The target is protein-L-isoaspartate O-methyltransferase from Bradyrhizobium sp.

Target sequence: MPPTAPPEKMMFQLTLRRRGISDQAVLRTMEEVPREEFVLPADRAEAYRDSAMAIACGQTISQPFVVAYMTEQLKLQKNHRVLEIGTGSGYQAAILSRLCANVLTVERFRTLADKARERLEKLNCFNVEVMLGDGYALPPGAGQFDRIIVTAAMDQIPQSLLDRLEPDGILIAPVGPQHGVQTLVRVTRTGDHFDRKELVDVRFVPAIPGIAREL

Starting minibinder sequence: SRAKRQALNTKAVLDYLRDENRDEISDDDFDESADELGIDLDEVDDDEELFEAQLELLKYLIKKYPNVLKPYEKDIDEFVNQ

A model of the two together, with the target as the first chain:
Amino acid sequence: MPPTAPPEKMMFQLTLRRRGISDQAVLRTMEEVPREEFVLPADRAEAYRDSAMAIACGQTISQPFVVAYMTEQLKLQKNHRVLEIGTGSGYQAAILSRLCANVLTVERFRTLADKARERLEKLNCFNVEVMLGDGYALPPGAGQFDRIIVTAAMDQIPQSLLDRLEPDGILIAPVGPQHGVQTLVRVTRTGDHFDRKELVDVRFVPAIPGIAREL
Amino acid sequence: SRAKRQALNTKAVLDYLRDENRDEISDDDFDESADELGIDLDEVDDDEELFEAQLELLKYLIKKYPNVLKPYEKDIDEFVNQ
């Protein structure tokens, strides 16, 4: 009986449930997307621990709970167009891809963008477009989004990003100092009004404008 | 506290077993099992009493549906006691 692979995935899901994740589609997606494909090769054995892990370019793959929680708070629907700022390893994008119509994910480091695109193709996440770009300055043709998720710390949420939300759209982002602890903020658009709600404390790498010149 | 942690862990286990085995054990079967024990988990406010009730239900379910649930027993015992 090979219970080691099922027990690891079982413990992973149990940990998410214990911390309050209850959305069945999110829980199923977290189990189905192979997180071990998004970590450094040396760290594959630790992929399902509930911790953030270092990846290339001084970046991190977020703690599984944070990924699940942010995804749950977005209230995704299958017909949604989703923007992610900070592709990183591609893990969050792969999770989003199973829960919405399409994902545009923006990464400032070429090395990360190229690797994420490769992984997402390998995993048949064909509804994800990885853009090397500046999350603070999206091209006019990028359009509007039903949901926006930011996976890097911002001092404040730019109005230009909020303006990309469709009516009844939701944005989630870590807001606070670039060093230390941020507060995860959910912004809901109702007409021309934006309602903000502070959720939980988190630690993310800083959101930096522009495209990285190296790497 | 330890009791609160154990109750949260055991709730996670019960919810997982319900969701993963829905084809073999329906929601009604799970609810009936709680009713057979006289357990209403939503009515229990104390963490130690909640954990004890959850553990009683979990052990009852494993005994009632051994072909389905016994294979989980070792790993869920480990998780419950974290």
């Amino acid at each position: 009986m090979p219970p080691t692979a099922p027990p690891e995935k079982m413990m992973f899901q149990l940990t998410l449930r214990r911390r309050g994740i209850s959305d069945q589609a999110v829980l199923r997606t977290m189990e189905e997307v192979p997180r071990e494909e998004f970590v450094l090769p040396a760290d594959r054995a630790e992929a399902y621990r509930d911790s953030a892990m270092a990846i290339a370019c001084g970046q991190t793959i977020s703690q599984p709970f944070v990924v699940a929680y942010m995804t749950e708070q977005l209230k995704l629907q299958k017909n949604h167009r989703v923007l992610e700022i900070g592709t990183g390893s591609g893990y969050q994008a792969a999770i989003l891809s199973r829960l919405c119509a399409n994902v545009l994910t923006v990464e400032r480091f070429r090395t990360l963008a190229d690797k994420a695109r490769e992984r997402l193709e390998k995993l048949n996440c064909f509804n994800v477009e990885v853009m090397l770009g500046d999350g603070y300055a999206l091209p006019p043709g990028a359009g509007q989004f039903d949901r926006i998720i930011v996976t890097a710390a911002m001092d404040q949420i730019p109005q230009s990003l909020l303006d990309r939300l469709e009516p009844d759209g939701i944005l989630i982002a870590p807001v606070g100092p670039q060093h230390g602890v941020q507060t995860l903020v959910r912004v809901t658009r109702t007409g021309d009004h934006f309602d903000r709600k502070e959720l939980v404390d988190v630690r993310f790498v800083p959101a930096i404008p522009g495209i990285a010149r190296e790497l | 506290s330890r009791a609160k942690r154990q109750a949260l862990n055991t709730k996670a286990v019960l919810d997982y077993l319900r969701d993963e085995n829905r084809d073999e054990i329906s929601d009604d079967d799970f609810d009936e099992s709680a009713d057979e024990l006289g357990i209403d988990l939503d009515e229990v406010d104390d963490d130690e009493e909640l954990f004890e009730a959850q553990l009683e239900l979990l052990k009852y379910l494993i005994k009632k549906y051994p072909n389905v649930l016994k294979p989980y027993e070792k790993d869920i015992d480990e998780f419950v006691n974290q």

All structures and effects described here are computed predictions, not measurements, and real binding may differ.

The first mutant carries the swaps L8D, N9E and D19T, and predicted binding drops sharply. All three sit in the binder's first helix. In the starting design, which serves as the baseline, L8 grazes target R18 and N9 hydrogen-bonds to it, while D19 forms a salt bridge with target R17 and a hydrogen bond with target Q24. The mutant has no reliable placement on the target, so its contacts cannot be read. Threonine cannot keep the salt bridge, and new acids near R18 apparently do not compensate. The swaps are discarded.

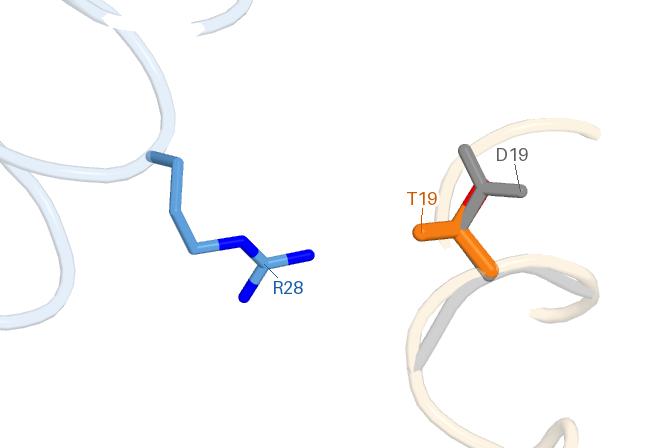
Binder swap D19T is shown near target R28 with the old binder laid onto the new pose, the old side chain in gray, the new one in orange and the target residue in blue. Each close-up shows one of several predicted models, with close polar atoms joined by dashes; the description keeps to bonds found in a majority of the models.

In the A12D, F79W mutant, the modelled bond with the target is far weaker than in the baseline. Binder A12, in the first helix, lies against target R17 and R18, and binder F79, in the fourth, rests among target M11, L14, T15 and R18. No dependable complex emerges after the swaps. Aspartate may put charge where the arginines offer only their nonpolar stems, or tryptophan may be too large for its site. Neither is kept.

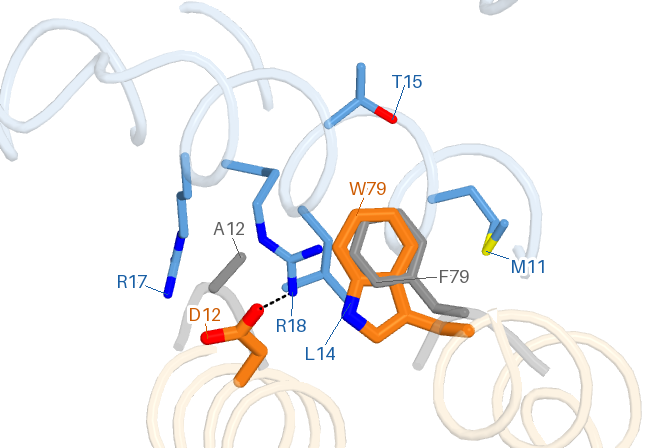
Binder swaps F79W and A12D are shown with target M11, L14, T15, R17 and R18.

Next come V68I and D75E, whose predicted effect on binding is neutral. Binder position 68, in a loop, makes no lasting target contact with either side chain. In the fourth helix, D75 lies against target M10, and the longer glutamate also reaches target P7. Elsewhere, binder Y72 gains hydrogen bonds to the backbone of target T4 and A5, and binder E20 meets target M1. Added contacts do not necessarily make a better design, and the baseline stays.

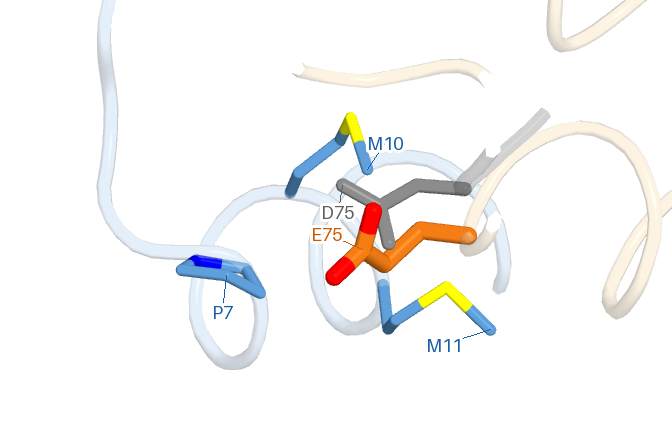
Binder swap D75E is shown with target P7, M10 and M11.

The pair Y16E and E20W amounts to a predicted setback. In the baseline, the ring of binder Y16 spreads from the first helix across target M10, Q13, L14 and R17, while binder E20 sits near the like charge of target E31. The mutant's position on the target is uncertain. Removing a repulsion should help, so the lost aromatic ring is a likely cost, although the bulky tryptophan could also be responsible. Both swaps are dropped.

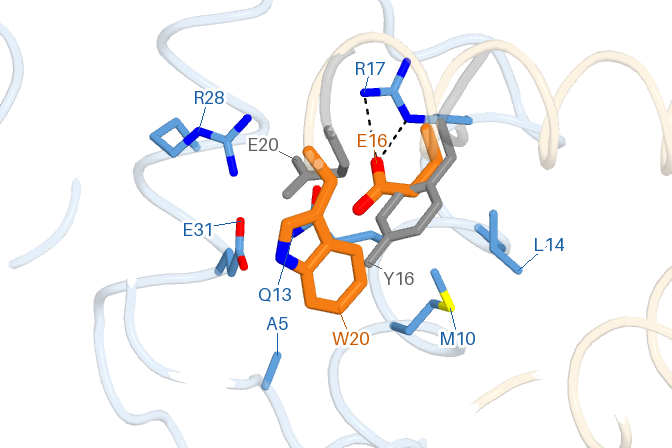
Binder swaps Y16E and E20W are shown with target M10, Q13, L14, R17 and E31.

For the binder carrying N9G and Y16N, the computed association is strongly disfavored relative to the baseline. Glycine has no side chain to stand in for N9, the hydrogen-bond partner of target R18, and it tends to destabilize helices. Asparagine is probably too small and polar to cover target M10 and L14 as the tyrosine does. Without a trustworthy pose these remain inferences, and the baseline is unchanged.

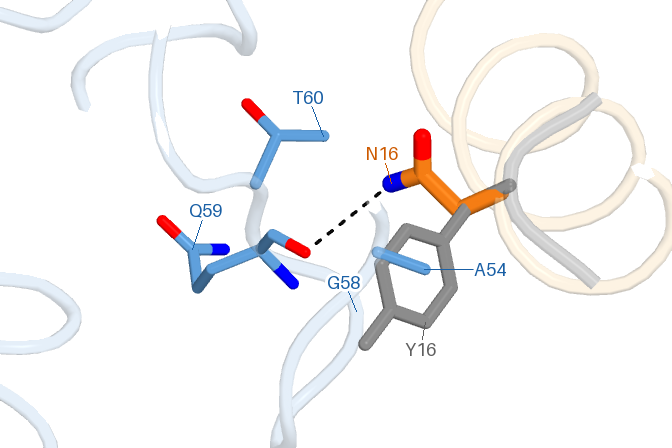
Binder swap Y16N is shown with target A54, G58, Q59 and T60, the old binder laid onto the new pose.

Judged against the baseline, the Y16E, D19Q, Y72L mutant is expected to hold the target far more loosely. It gives up the broad ring at binder position 16, the charge that pairs with target R17, and a fourth-helix tyrosine that leans on target M10. It settles into no clear binding position and is set aside. Every mutant so far that replaces Y16 or D19 has fared worse, though always with other swaps alongside.

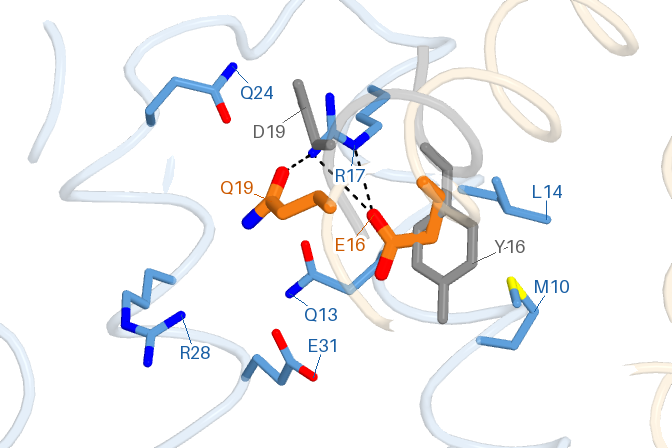
Binder swaps Y16E and D19Q are shown with target M10, Q13, L14, R17 and Q24.

With E20N and D75L, predicted binding goes up by a large margin. Binder N20 only brushes target Q13 and R17, but it removes the negative charge that faced target E31. Binder L75 lies against both target P7 and M10, where aspartate met only M10. Glutamate reached the same residues earlier without benefit, which suggests that this proline and methionine surface rewards a nonpolar partner more than mere reach. The gain cannot be divided between the swaps, and both enter the new baseline.

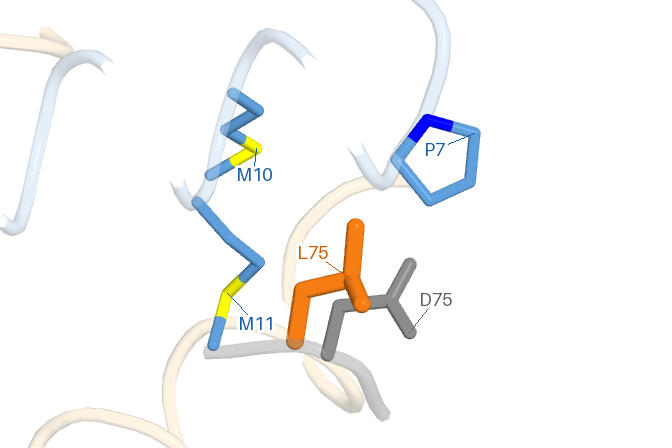
Binder swap D75L is shown with target P7, M10 and M11.

In the L8Q, D15M, D19S mutant, the predicted bond with the target is much weaker than in this baseline. Along the binder's first helix, Q8 skims target R18 just as leucine did, and M15 rests on target R17 and S22, where aspartate hardly reached R17. S19 hydrogen-bonds to target R17 and, through its backbone, to target R28, but the salt bridge and the packing against target Q24 are gone. Several contacts appear elsewhere, including a hydrogen bond from binder N20 to target E31. A plausible reading is that these additions cannot replace the charge pair at D19. None of the swaps is kept.

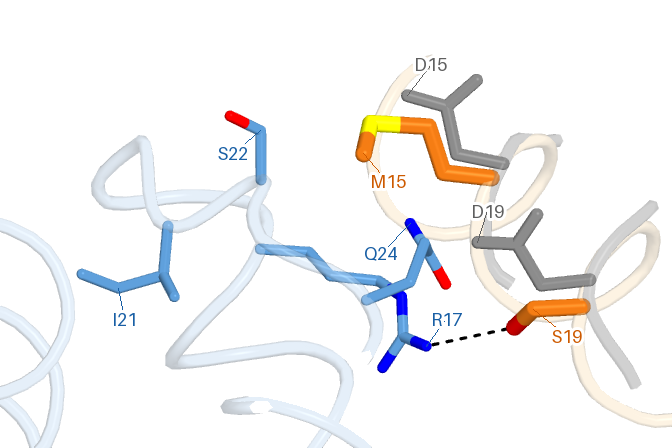
Binder swaps D19S and D15M are shown with target R17, I21, S22 and Q24.

The next mutant has A12V and P66A, and the computed effect is neutral for binding. Binder V12 keeps alanine's contacts with target R17 and R18 and extends to target L14, while loop position 66 has no steady contact before or after. Binder Y16 and N20 pick up contacts near the target's N-terminus, but binder F79 loses target T15. Gains and losses may simply cancel, and the baseline stands.

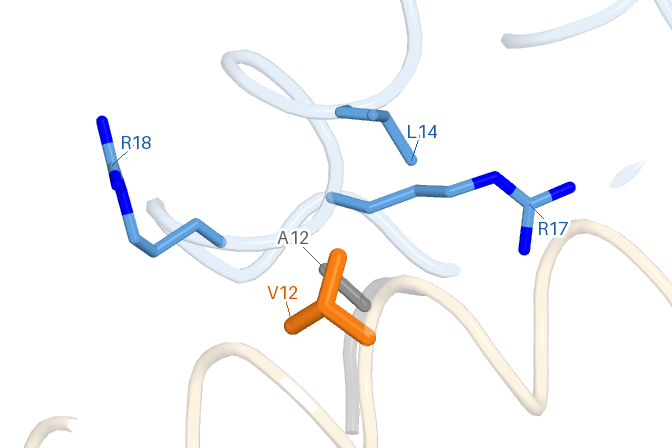
Binder swap A12V is shown with target L14, R17 and R18.

For binder swaps L14F and V68I, the prediction is a setback. Neither position, one in the first helix and one in a loop, holds a consistent contact with the target in either design. The only new interaction is a hydrogen bond from binder Y72 to the backbone of target P3, so the contacts do not explain the decline. The mutant is discarded.

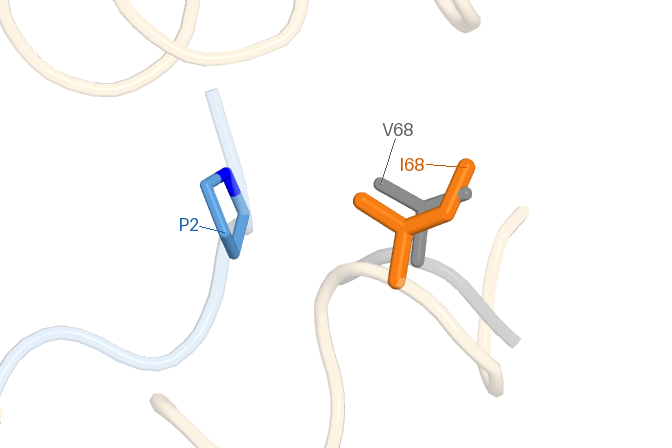
Binder swap V68I is shown with target P2.

For the binder carrying Y60K and L75D, the modelled association is heavily disfavored relative to the baseline. Position 60, in the binder's third helix, does not engage the target as either residue. Returning position 75 to aspartate loses target P7 and puts a charge back against target M10, while binder Y72 gains a hydrogen bond to the backbone of target A5. This supports the value of leucine here, although Y60K might also disturb the binder's own fold. The baseline keeps Y60 and L75.

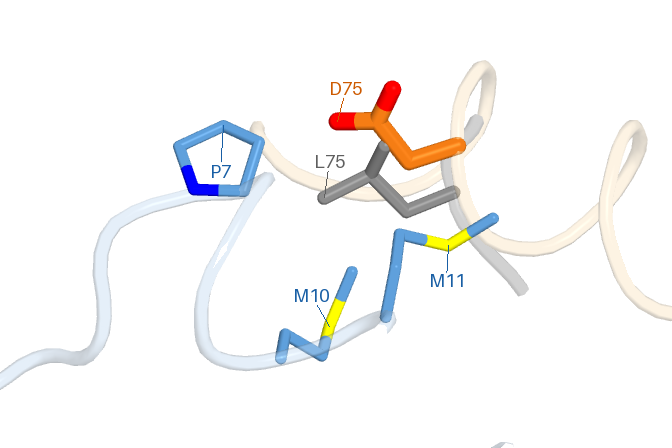
Binder swap L75D is shown with target P7, M10 and M11.

Judged against the baseline, the A12V, L14F, P66A mutant has a slightly firmer predicted hold. Binder V12 again adds target L14, a natural partner for a small nonpolar side chain, while binder F14 and A66 make no regular contact. Binder Y72 now rests on target A5 and hydrogen-bonds to its backbone, but binder D19 and F79 lose their packing against target Q24 and T15, respectively. Only L14F separates this mutant from the neutral A12V, P66A pair, yet it was part of a setback beside V68I, so any benefit seems indirect and dependent on context. All three swaps join the baseline.

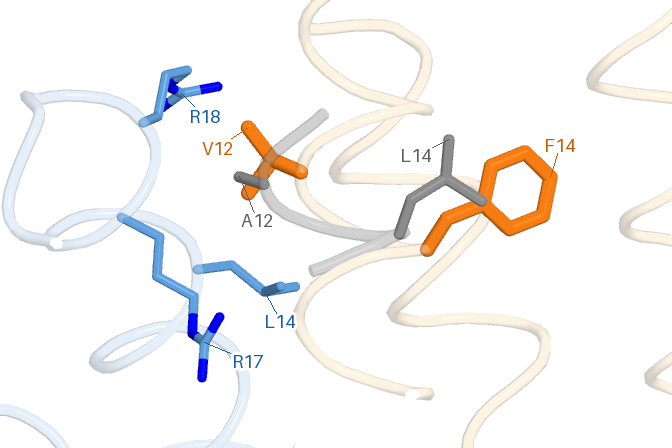
Binder swaps A12V and L14F are shown with target L14, R17 and R18.

With L8E and V68I, predicted binding stays about where it is. Binder position 8 has no stable contact either way. Binder I68 lies against target P2 and P3, where valine only grazed target T4, and binder N21 and E24 also gain contacts at that end of the target. Meanwhile binder V13 loses its packing against target L14, as does binder Y72 against target A5. The trade appears even, and the swaps are not adopted.

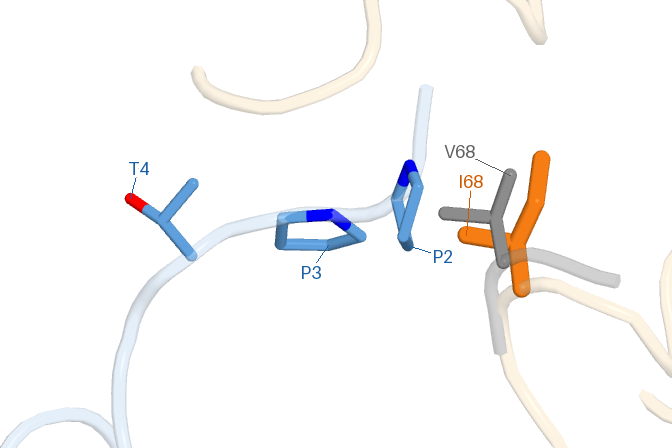
Binder swap V68I is shown with target P2, P3 and T4.

In the V12W, Y16W mutant, the bond with the target is expected to be far weaker than in the baseline. Binder V12 and Y16 sit one helical turn apart, and both press against target L14 and R17. With tryptophan at both positions, no convincing complex forms. The likely cause is crowding, since large rings could hold the two helices apart, but either swap alone might be enough. Both are rejected.

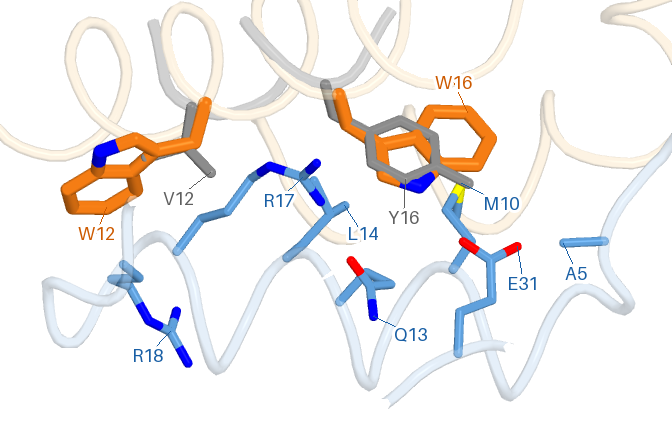
Binder swaps Y16W and V12W are shown with target M10, Q13, L14, R17 and R18.

For Q6N and N21F, the predicted effect is slightly favorable for binding. Position 6, in the binder's first helix, has no persistent target contact in either form. In the loop after that helix, N21 only skims target P3 and T4, whereas F21 settles against target P3 and M10. Binder N20 also gains a hydrogen bond to target Q13. An aromatic ring suits proline and methionine and may account for the small gain, though the swaps are not tested separately. Both are carried forward.

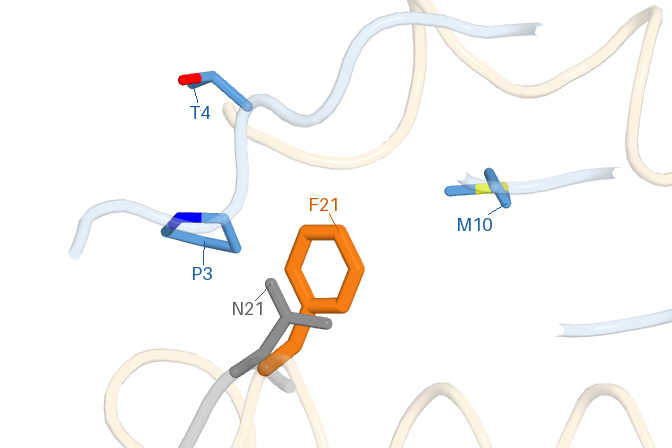
Binder swap N21F is shown with target P3, T4 and M10.

The best design overall thus carries Q6N, A12V, L14F, E20N, N21F, P66A and D75L. It is predicted to bind far better than the starting design, and its interface is modelled with confidence.

Final sequence: SRAKRNALNTKVVFDYLRDNFRDEISDDDFDESADELGIDLDEVDDDEELFEAQLELLKYLIKKYANVLKPYEKLIDEFVNQ

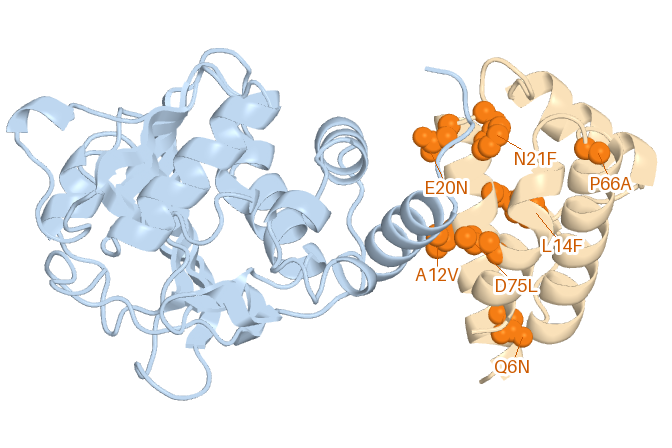
The whole final complex is shown with the target in pale blue, the binder in pale orange and the side chains that differ from the start as orange spheres.

The predictions favor a binder that covers the target's helical patch of P7, M10, M11 and L14 with nonpolar side chains. The binder's first helix supplies compact V12 and V13 and aromatic Y16, and the following loop adds F21 against target P3 and M10. Its fourth helix supplies aromatic Y72 and F79 and an uncharged, aliphatic L75. Around this patch, the favored binder has an acid at position 19 to pair with target R17, a neutral polar residue at position 20 that can hydrogen-bond to target Q13, and a hydrogen-bond partner for target R18, here Q82.

The same predictions argue against acids at binder positions 12, 20 and 75, small or charged replacements for Y16, loss of the charge at position 19, and tryptophan at the closely fitted positions 12, 16 and 79, though each warning rests on swaps made in combination. Extra contacts with the target's N-terminal residues are not a dependable gain in themselves, and matching each side chain's size and charge to the surface it faces appears to matter more.